The binder, a nanobody, covers a patch of helices, strands and loops on a limonene-1,2-epoxide hydrolase domain-containing protein from Gammaproteobacteria. Much of this surface is hydrophobic, with lysines and exposed backbone offering polar partners.

Target sequence: MKSFFDIDPMAQSFINRRELLTAGSLLATAGIFSQAAIGGGHRGGKRVFLSPEQQLDLEQSNELLVNNFMRDYSTRDVNVLADYMHDDIIYQISEGQPEVVGIEDYKQRNGAMFAGLEKVDWQVLRSFAIGQLVINDRIDDFYPYVDSKVPRMRFRVAGYFLIVDNKIKVWRDFGYPGAKQLIEPAPRS

Starting nanobody: QVQLVESGGGPVEAGGSLRLSCAASGRTSNIFLMAWFRQAPGKEREFLSVLIWENGSTSIADSVKGRFTMSRDPAKITVYLQMNGLKPEDTAVYYCAALRNDGFFPPLHFDEYADWGQGTQVTVSS

Initially, the binder's CDR3 loop lies against target residues including Met113, Phe142 and Met153, with CDR1 alongside, while CDR2 meets the target's Lys180 to Leu182. Numbering is sequential along each chain, without an antibody scheme. Every structure and outcome here is computed, not measured. Each trial mutates the binder and is compared with the reference, the best design so far.

## Trial 1: Positions 57 and 58

Problem: What happens when CDR2 changes serine 57 to isoleucine and threonine 58 to tryptophan?

Solution: The pair is predicted to be harmless but no improvement, so the reference stays. Both original residues only graze the target's Leu182. Ile57 now brushes Lys180 and Trp58 still brushes Leu182, so the added hydrophobic bulk apparently finds little to bury.

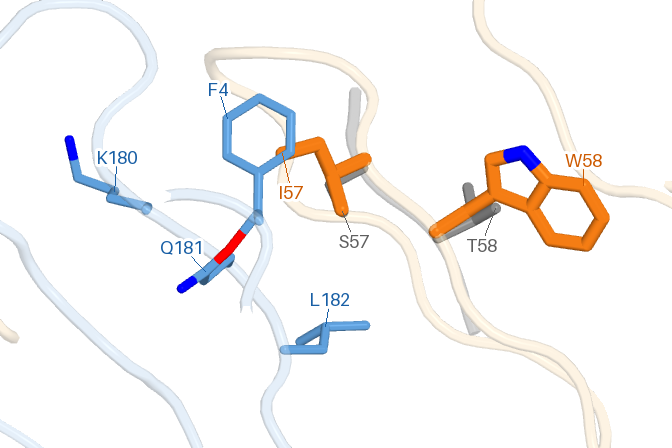
Serine 57 to isoleucine and threonine 58 to tryptophan near target Lys180 and Leu182, with old side chains gray, new ones orange and target residues blue. Here and below, any dashes link polar atoms that lie close in one sampled model; a bond that most other predictions lack is treated as absent in the text.

## Trial 2: Positions 55 and 108

Problem: How do asparagine 55 to leucine in CDR2 and leucine 108 to lysine in CDR3 fare?

Solution: Predicted binding is much weaker, with no reliable placement of the binder. Asn55 hydrogen-bonds to the backbone of target Lys180, which a leucine side chain cannot do. Leu108 rests against target Arg109, where lysine could bring like charges together. Either might be responsible.

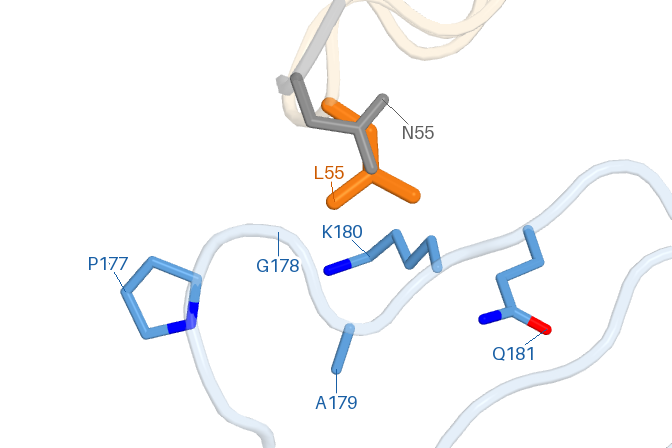
Asparagine 55 to leucine near target Ala179 and Lys180, overlaid on the earlier pose.

## Trial 3: Positions 57 and 113

Problem: What about serine 57 to threonine in CDR2 with tyrosine 113 to phenylalanine in CDR3?

Solution: The variant comes out far behind in the prediction, its position uncertain. Ser57 hardly reaches the target, whereas Tyr113 lies against target Lys149 and Val150 and hydrogen-bonds to the Lys149 backbone. Removing its hydroxyl may matter in this pose, though neither mutation is tested alone.

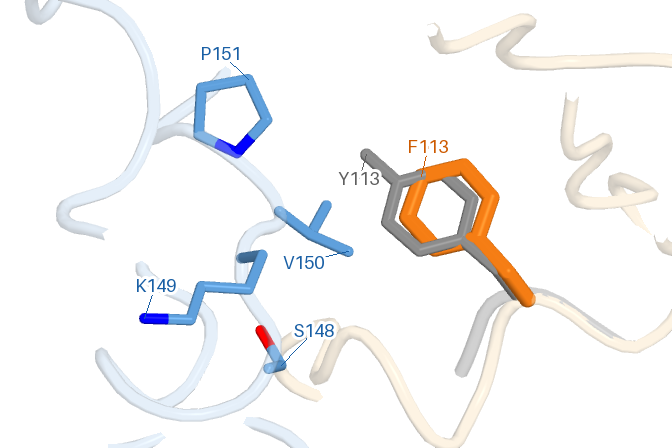
Tyrosine 113 to phenylalanine near target Lys149 and Val150, overlaid on the earlier pose.

## Trial 4: Positions 50 and 59

Problem: What follows from valine 50 to isoleucine and serine 59 to asparagine, both in CDR2?

Solution: The pair is predicted to be very harmful, leaving no trustworthy pose. Val50 sits against target Pro151, and Ser59 skims Leu182 and Pro185. Both replacements are larger, so crowding is possible but unproven.

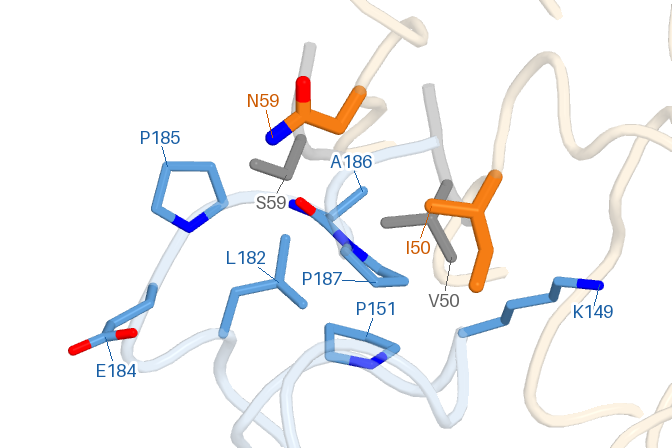
Valine 50 to isoleucine and serine 59 to asparagine near target Pro151, Leu182 and Pro185.

## Trial 5: Positions 32 and 111

Problem: How does the binder take phenylalanine 32 to tyrosine in CDR1 and aspartate 111 to glutamate in CDR3?

Solution: Predicted binding is far weaker, and no clear pose emerges. Phe32 contacts target Met153 and Phe155, hydrophobic neighbours that may disfavor a hydroxyl. Asp111 lies against target Gly116, where a longer side chain may fit poorly.

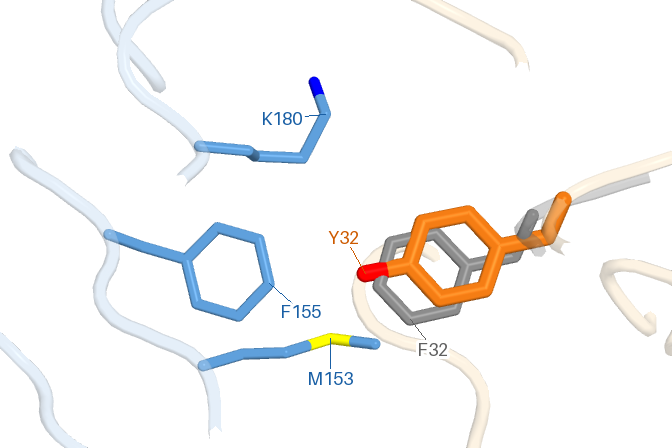
Phenylalanine 32 to tyrosine beside target Met153, Phe155 and Lys180.

## Trial 6: Positions 32 and 110

Problem: What is the effect of phenylalanine 32 to glycine in CDR1 with phenylalanine 110 to methionine in CDR3?

Solution: The variant comes out behind in the prediction. Gly32 gives up the contacts with target Met153 and Phe155. Phe110 nestles among target Leu117, Phe142 and Met153, but Met110 instead meets Lys149 and forms a backbone-to-backbone hydrogen bond with Ser148.

The binder shifts, gaining some contacts elsewhere while its Phe104 leaves target Ile93 and Arg109. The gains apparently fail to replace the aromatic packing.

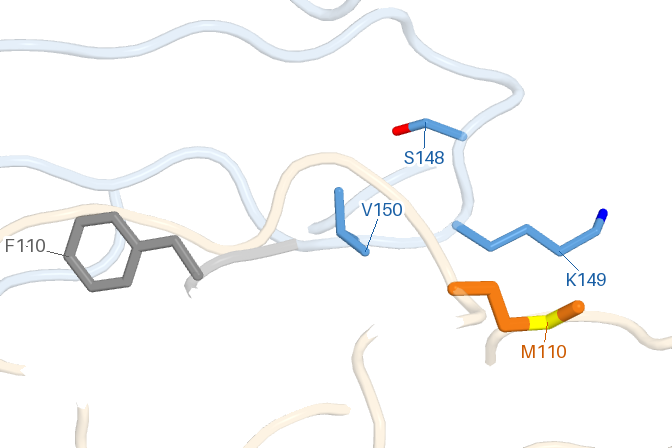
Phenylalanine 110 to methionine near target Ser148 and Lys149, with the old binder overlaid on the new pose.

## Trial 7: Positions 111 and 113

Problem: What if CDR3 changes aspartate 111 to proline and tyrosine 113 to phenylalanine?

Solution: The mutations are predicted to be harmful. Position 111 trades its contact with target Gly116 for glancing ones with Ser148 and Val150. Phe113 lacks tyrosine's hydrogen bond and only brushes Lys149, and binder Leu99 loses Val150. This edge seems to loosen with nothing to compensate.

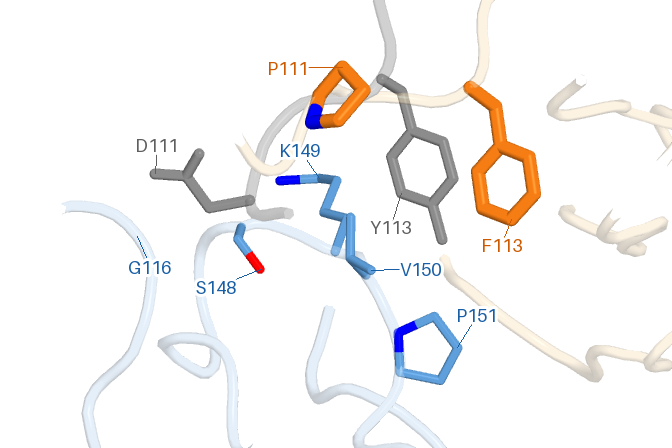
Aspartate 111 to proline and tyrosine 113 to phenylalanine near target Gly116, Lys149 and Val150.

## Trial 8: Positions 33 and 50

Problem: How do leucine 33 to arginine in CDR1 and valine 50 to alanine in CDR2 compare with the reference?

Solution: They fall far behind in the prediction, without a dependable pose. Leu33 lightly touches target Val150 and Pro151, so arginine would put a charge beside nonpolar groups. Alanine would offer Pro151 less surface than Val50 does. Both could contribute.

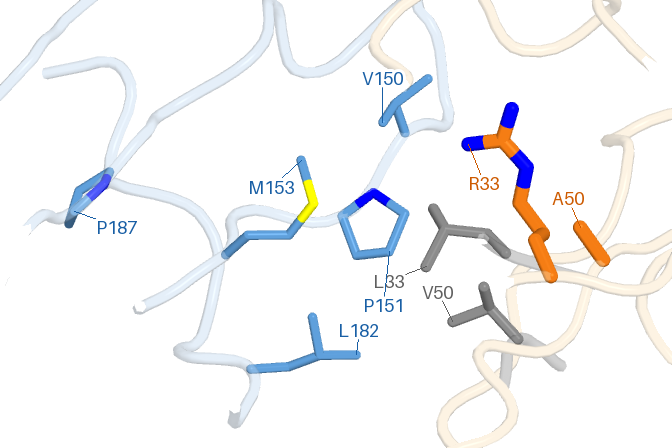
Leucine 33 to arginine and valine 50 to alanine near target Val150 and Pro151.

## Trial 9: Positions 33 and 105

Problem: What comes of leucine 33 to phenylalanine in CDR1 with phenylalanine 105 to valine in CDR3?

Solution: Predicted binding is much weaker, and the binder's placement is unresolved. Leu33 has only marginal contacts, while Phe105 presses against target Phe155 and Lys180. Valine may be too short to replace that ring, but the two effects cannot be separated here.

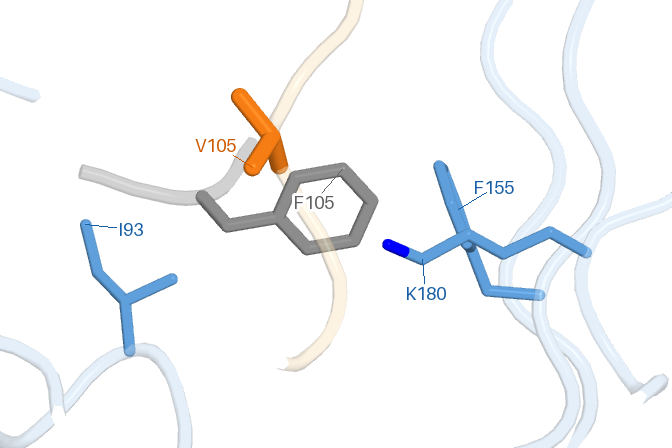
Phenylalanine 105 to valine near target Ile93, Phe155 and Lys180.

## Trial 10: Positions 59 and 113

Problem: What do serine 59 to arginine in CDR2 and tyrosine 113 to arginine in CDR3 do?

Solution: They are predicted to be very harmful, yielding no credible pose. A long side chain replaces the small serine near target Leu182 and Pro185. Position 113 swaps the ring lying against target Lys149 for a positive charge, which that lysine might repel.

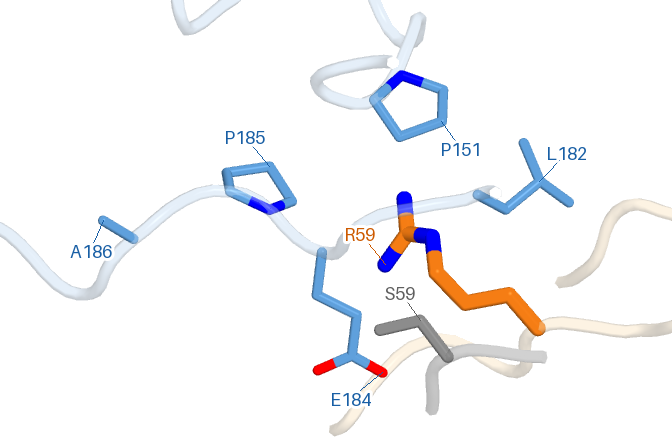
Serine 59 to arginine near target Leu182, Glu184 and Pro185.

## Trial 11: Positions 105 and 111

Problem: How does CDR3 fare with phenylalanine 105 to valine and aspartate 111 to serine?

Solution: This variant lands far behind in the prediction, with its docking in doubt. The ring against target Phe155 and Lys180 is removed, and the side chain against Gly116 shrinks. A second loss with Val105 suggests that the ring matters, without proving it.

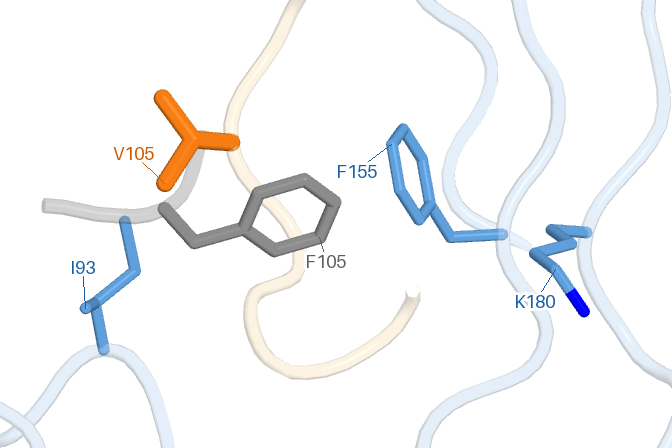
Phenylalanine 105 to valine, with target Ile93, Phe155 and Lys180 alongside.

## Trial 12: Positions 103 and 111

Problem: What results from glycine 103 to phenylalanine and aspartate 111 to glutamine, both in CDR3?

Solution: Predicted binding is far weaker, with no convincing pose. Gly103 grazes target Gln97 and Pro98, and a ring there might clash or restrict the loop's bend. Gln111 also removes a charge and adds length beside target Gly116.

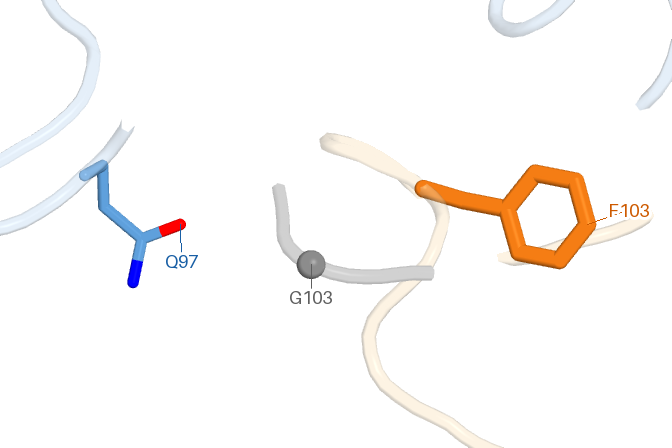
Glycine 103 to phenylalanine near target Gln97, overlaid on the earlier pose.

## Trial 13: Positions 52 and 57

Problem: What happens when CDR2 changes isoleucine 52 to leucine and serine 57 to aspartate?

Solution: The pair is predicted to be helpful and becomes the reference. Leu52 keeps isoleucine's contacts with target Lys180, Gln181 and Leu182. Asp57 settles against Leu182, which serine only grazes. A closer fit along this stretch is a plausible reason, though neither mutation can take sole credit.

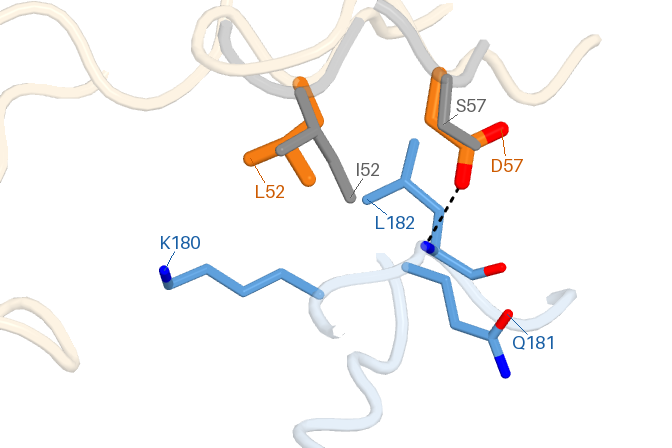
Isoleucine 52 to leucine and serine 57 to aspartate beside target Lys180, Gln181 and Leu182.

## Trial 14: Positions 58 and 114

Problem: What about threonine 58 to lysine in CDR2 with alanine 114 to glycine in CDR3?

Solution: The variant comes out ahead in the prediction, and both mutations are carried forward. Position 58 only brushes target Leu182 before and after, and position 114 has no consistent target contact either way. The contacts do not explain the gain.

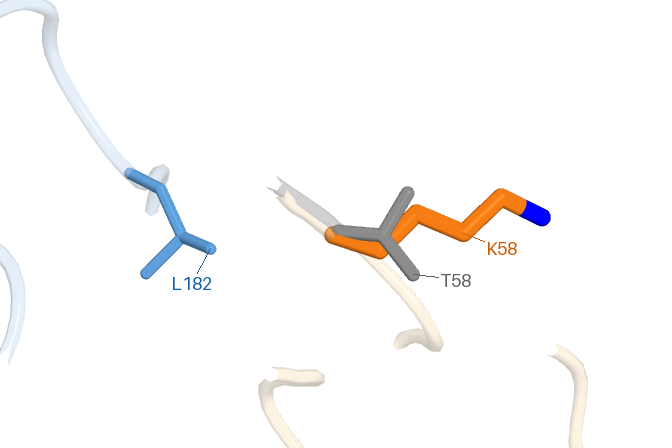
Threonine 58 to lysine near target Leu182.

## Trial 15: Positions 33 and 113

Problem: How do leucine 33 to phenylalanine in CDR1 and tyrosine 113 to aspartate in CDR3 fare?

Solution: Predicted binding is stronger, making this the new reference. Leu33 rests on target Pro151 in the previous reference, whereas Phe33 lies against Val150 and Met153, nonpolar partners suited to its ring. Asp113 gives up all of tyrosine's contacts.

The pose shifts. Binder Ser59 and the backbone of Ile60 gain hydrogen bonds to target Glu184, while binder Phe32, Phe37 and Val50 leave Met153, Lys149 and Pro151, respectively. Tyr113 is thus dispensable in this arrangement, and Phe33, part of a losing pair in trial 9, can succeed in another context.

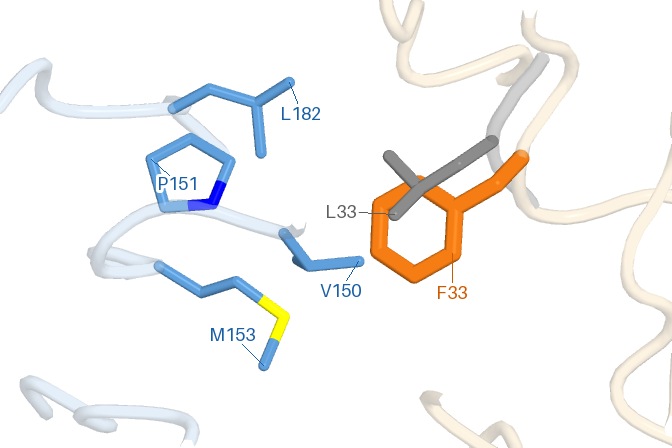
Leucine 33 to phenylalanine near target Val150, Pro151 and Met153.

## Trial 16: Positions 101 and 108

Problem: What if CDR3 changes asparagine 101 to leucine and leucine 108 to phenylalanine?

Solution: The pair is predicted to be very harmful. Position 101 grazes target Gln97 either way. Leu108 now sits among target Leu117, Pro144 and Met153, and Phe108 keeps these while adding Met113, Phe142 and a hydrogen bond from its backbone to Ser148.

Some earlier contacts return elsewhere, but binder Glu54 loses its packing against target Lys180, Ser59 its packing against Glu184, and Ile60 its hydrogen bond to Glu184. A fuller contact in one place may come at the cost of the fit along CDR2.

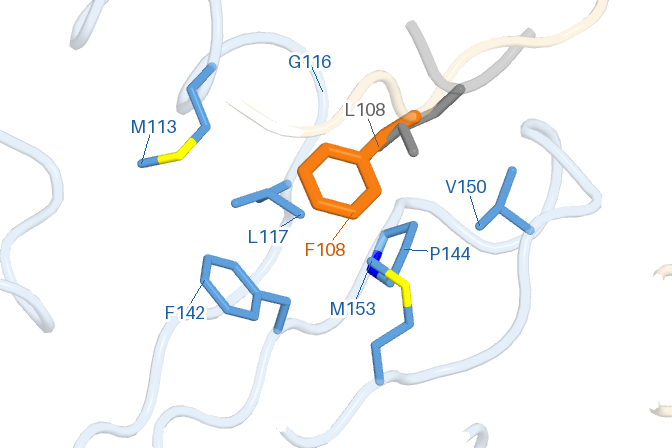
Leucine 108 to phenylalanine among target Met113, Leu117, Phe142, Pro144 and Met153.

## Trial 17: Positions 101 and 107

Problem: What follows from asparagine 101 to serine and proline 107 to lysine, both in CDR3?

Solution: The mutations are predicted to be harmless, with no real gain, so the reference stands. Ser101 loses a faint contact with target Gln97, and position 107 engages the target in neither form. Both sites appear peripheral.

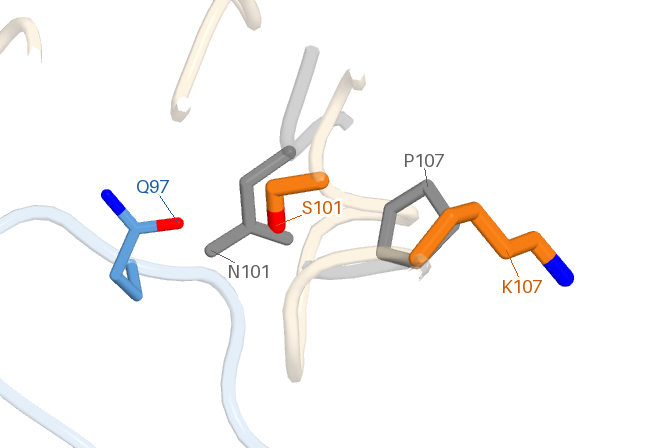
Asparagine 101 to serine and proline 107 to lysine, with target Gln97.

## Trial 18: Positions 103 and 110

Problem: How does CDR3 respond to glycine 103 to tyrosine and phenylalanine 110 to proline?

Solution: The variant comes out far behind in the prediction and cannot be placed reliably. Gly103 skims target Gln97, Pro98 and Arg109, and Phe110 now only skims Ser148 and Val150. With so little direct contact at stake, crowding or a distorted loop may be the cause.

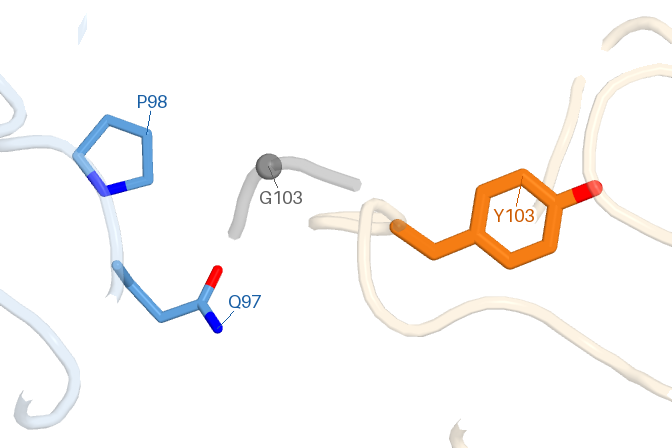
Glycine 103 to tyrosine near target Gln97 and Pro98, overlaid on the earlier pose.

## What the target asks of a binder

The best design comes from trial 15 and is far ahead of the start in the prediction, with a confidently modelled interface. It carries Phe33, Leu52, Asp57, Lys58, Asp113 and Gly114.

Final sequence: QVQLVESGGGPVEAGGSLRLSCAASGRTSNIFFMAWFRQAPGKEREFLSVLLWENGDKSIADSVKGRFTMSRDPAKITVYLQMNGLKPEDTAVYYCAALRNDGFFPPLHFDEDGDWGQGTQVTVSS

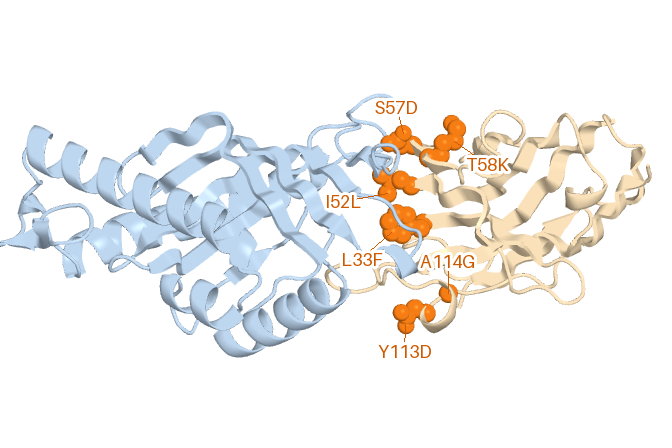
The final complex, with the target pale blue, the binder pale orange and side chains that differ from the start as orange spheres.

The predictions favor hydrophobic side chains over the target's nonpolar patch. Binder Phe104 covers target Tyr91, Ile93, Val100 and their helical neighbours, and Phe105 meets Met113, Leu117, Phe142 and Met153. Binder Leu108 and Phe33 also converge on Met153.

Along the target's Lys180 to Glu184, they favor precise polar partners around the hydrophobic binder Leu52. Glu54 forms a salt bridge with Lys180, while Asn55 and Asp57 hydrogen-bond to the backbones of Lys180 and Leu182. Ser59, the Ile60 backbone and framework Lys65 hold target Glu184.

The predictions disfavor variants with aromatic rings at binder position 103, valine at 105, larger residues at 59, or replacements for Val50 or Asp111. These cautions come from paired mutations, mostly in the starting pose, so they are leads rather than rules. Extra contacts at one site are best judged by what the rest of the interface keeps.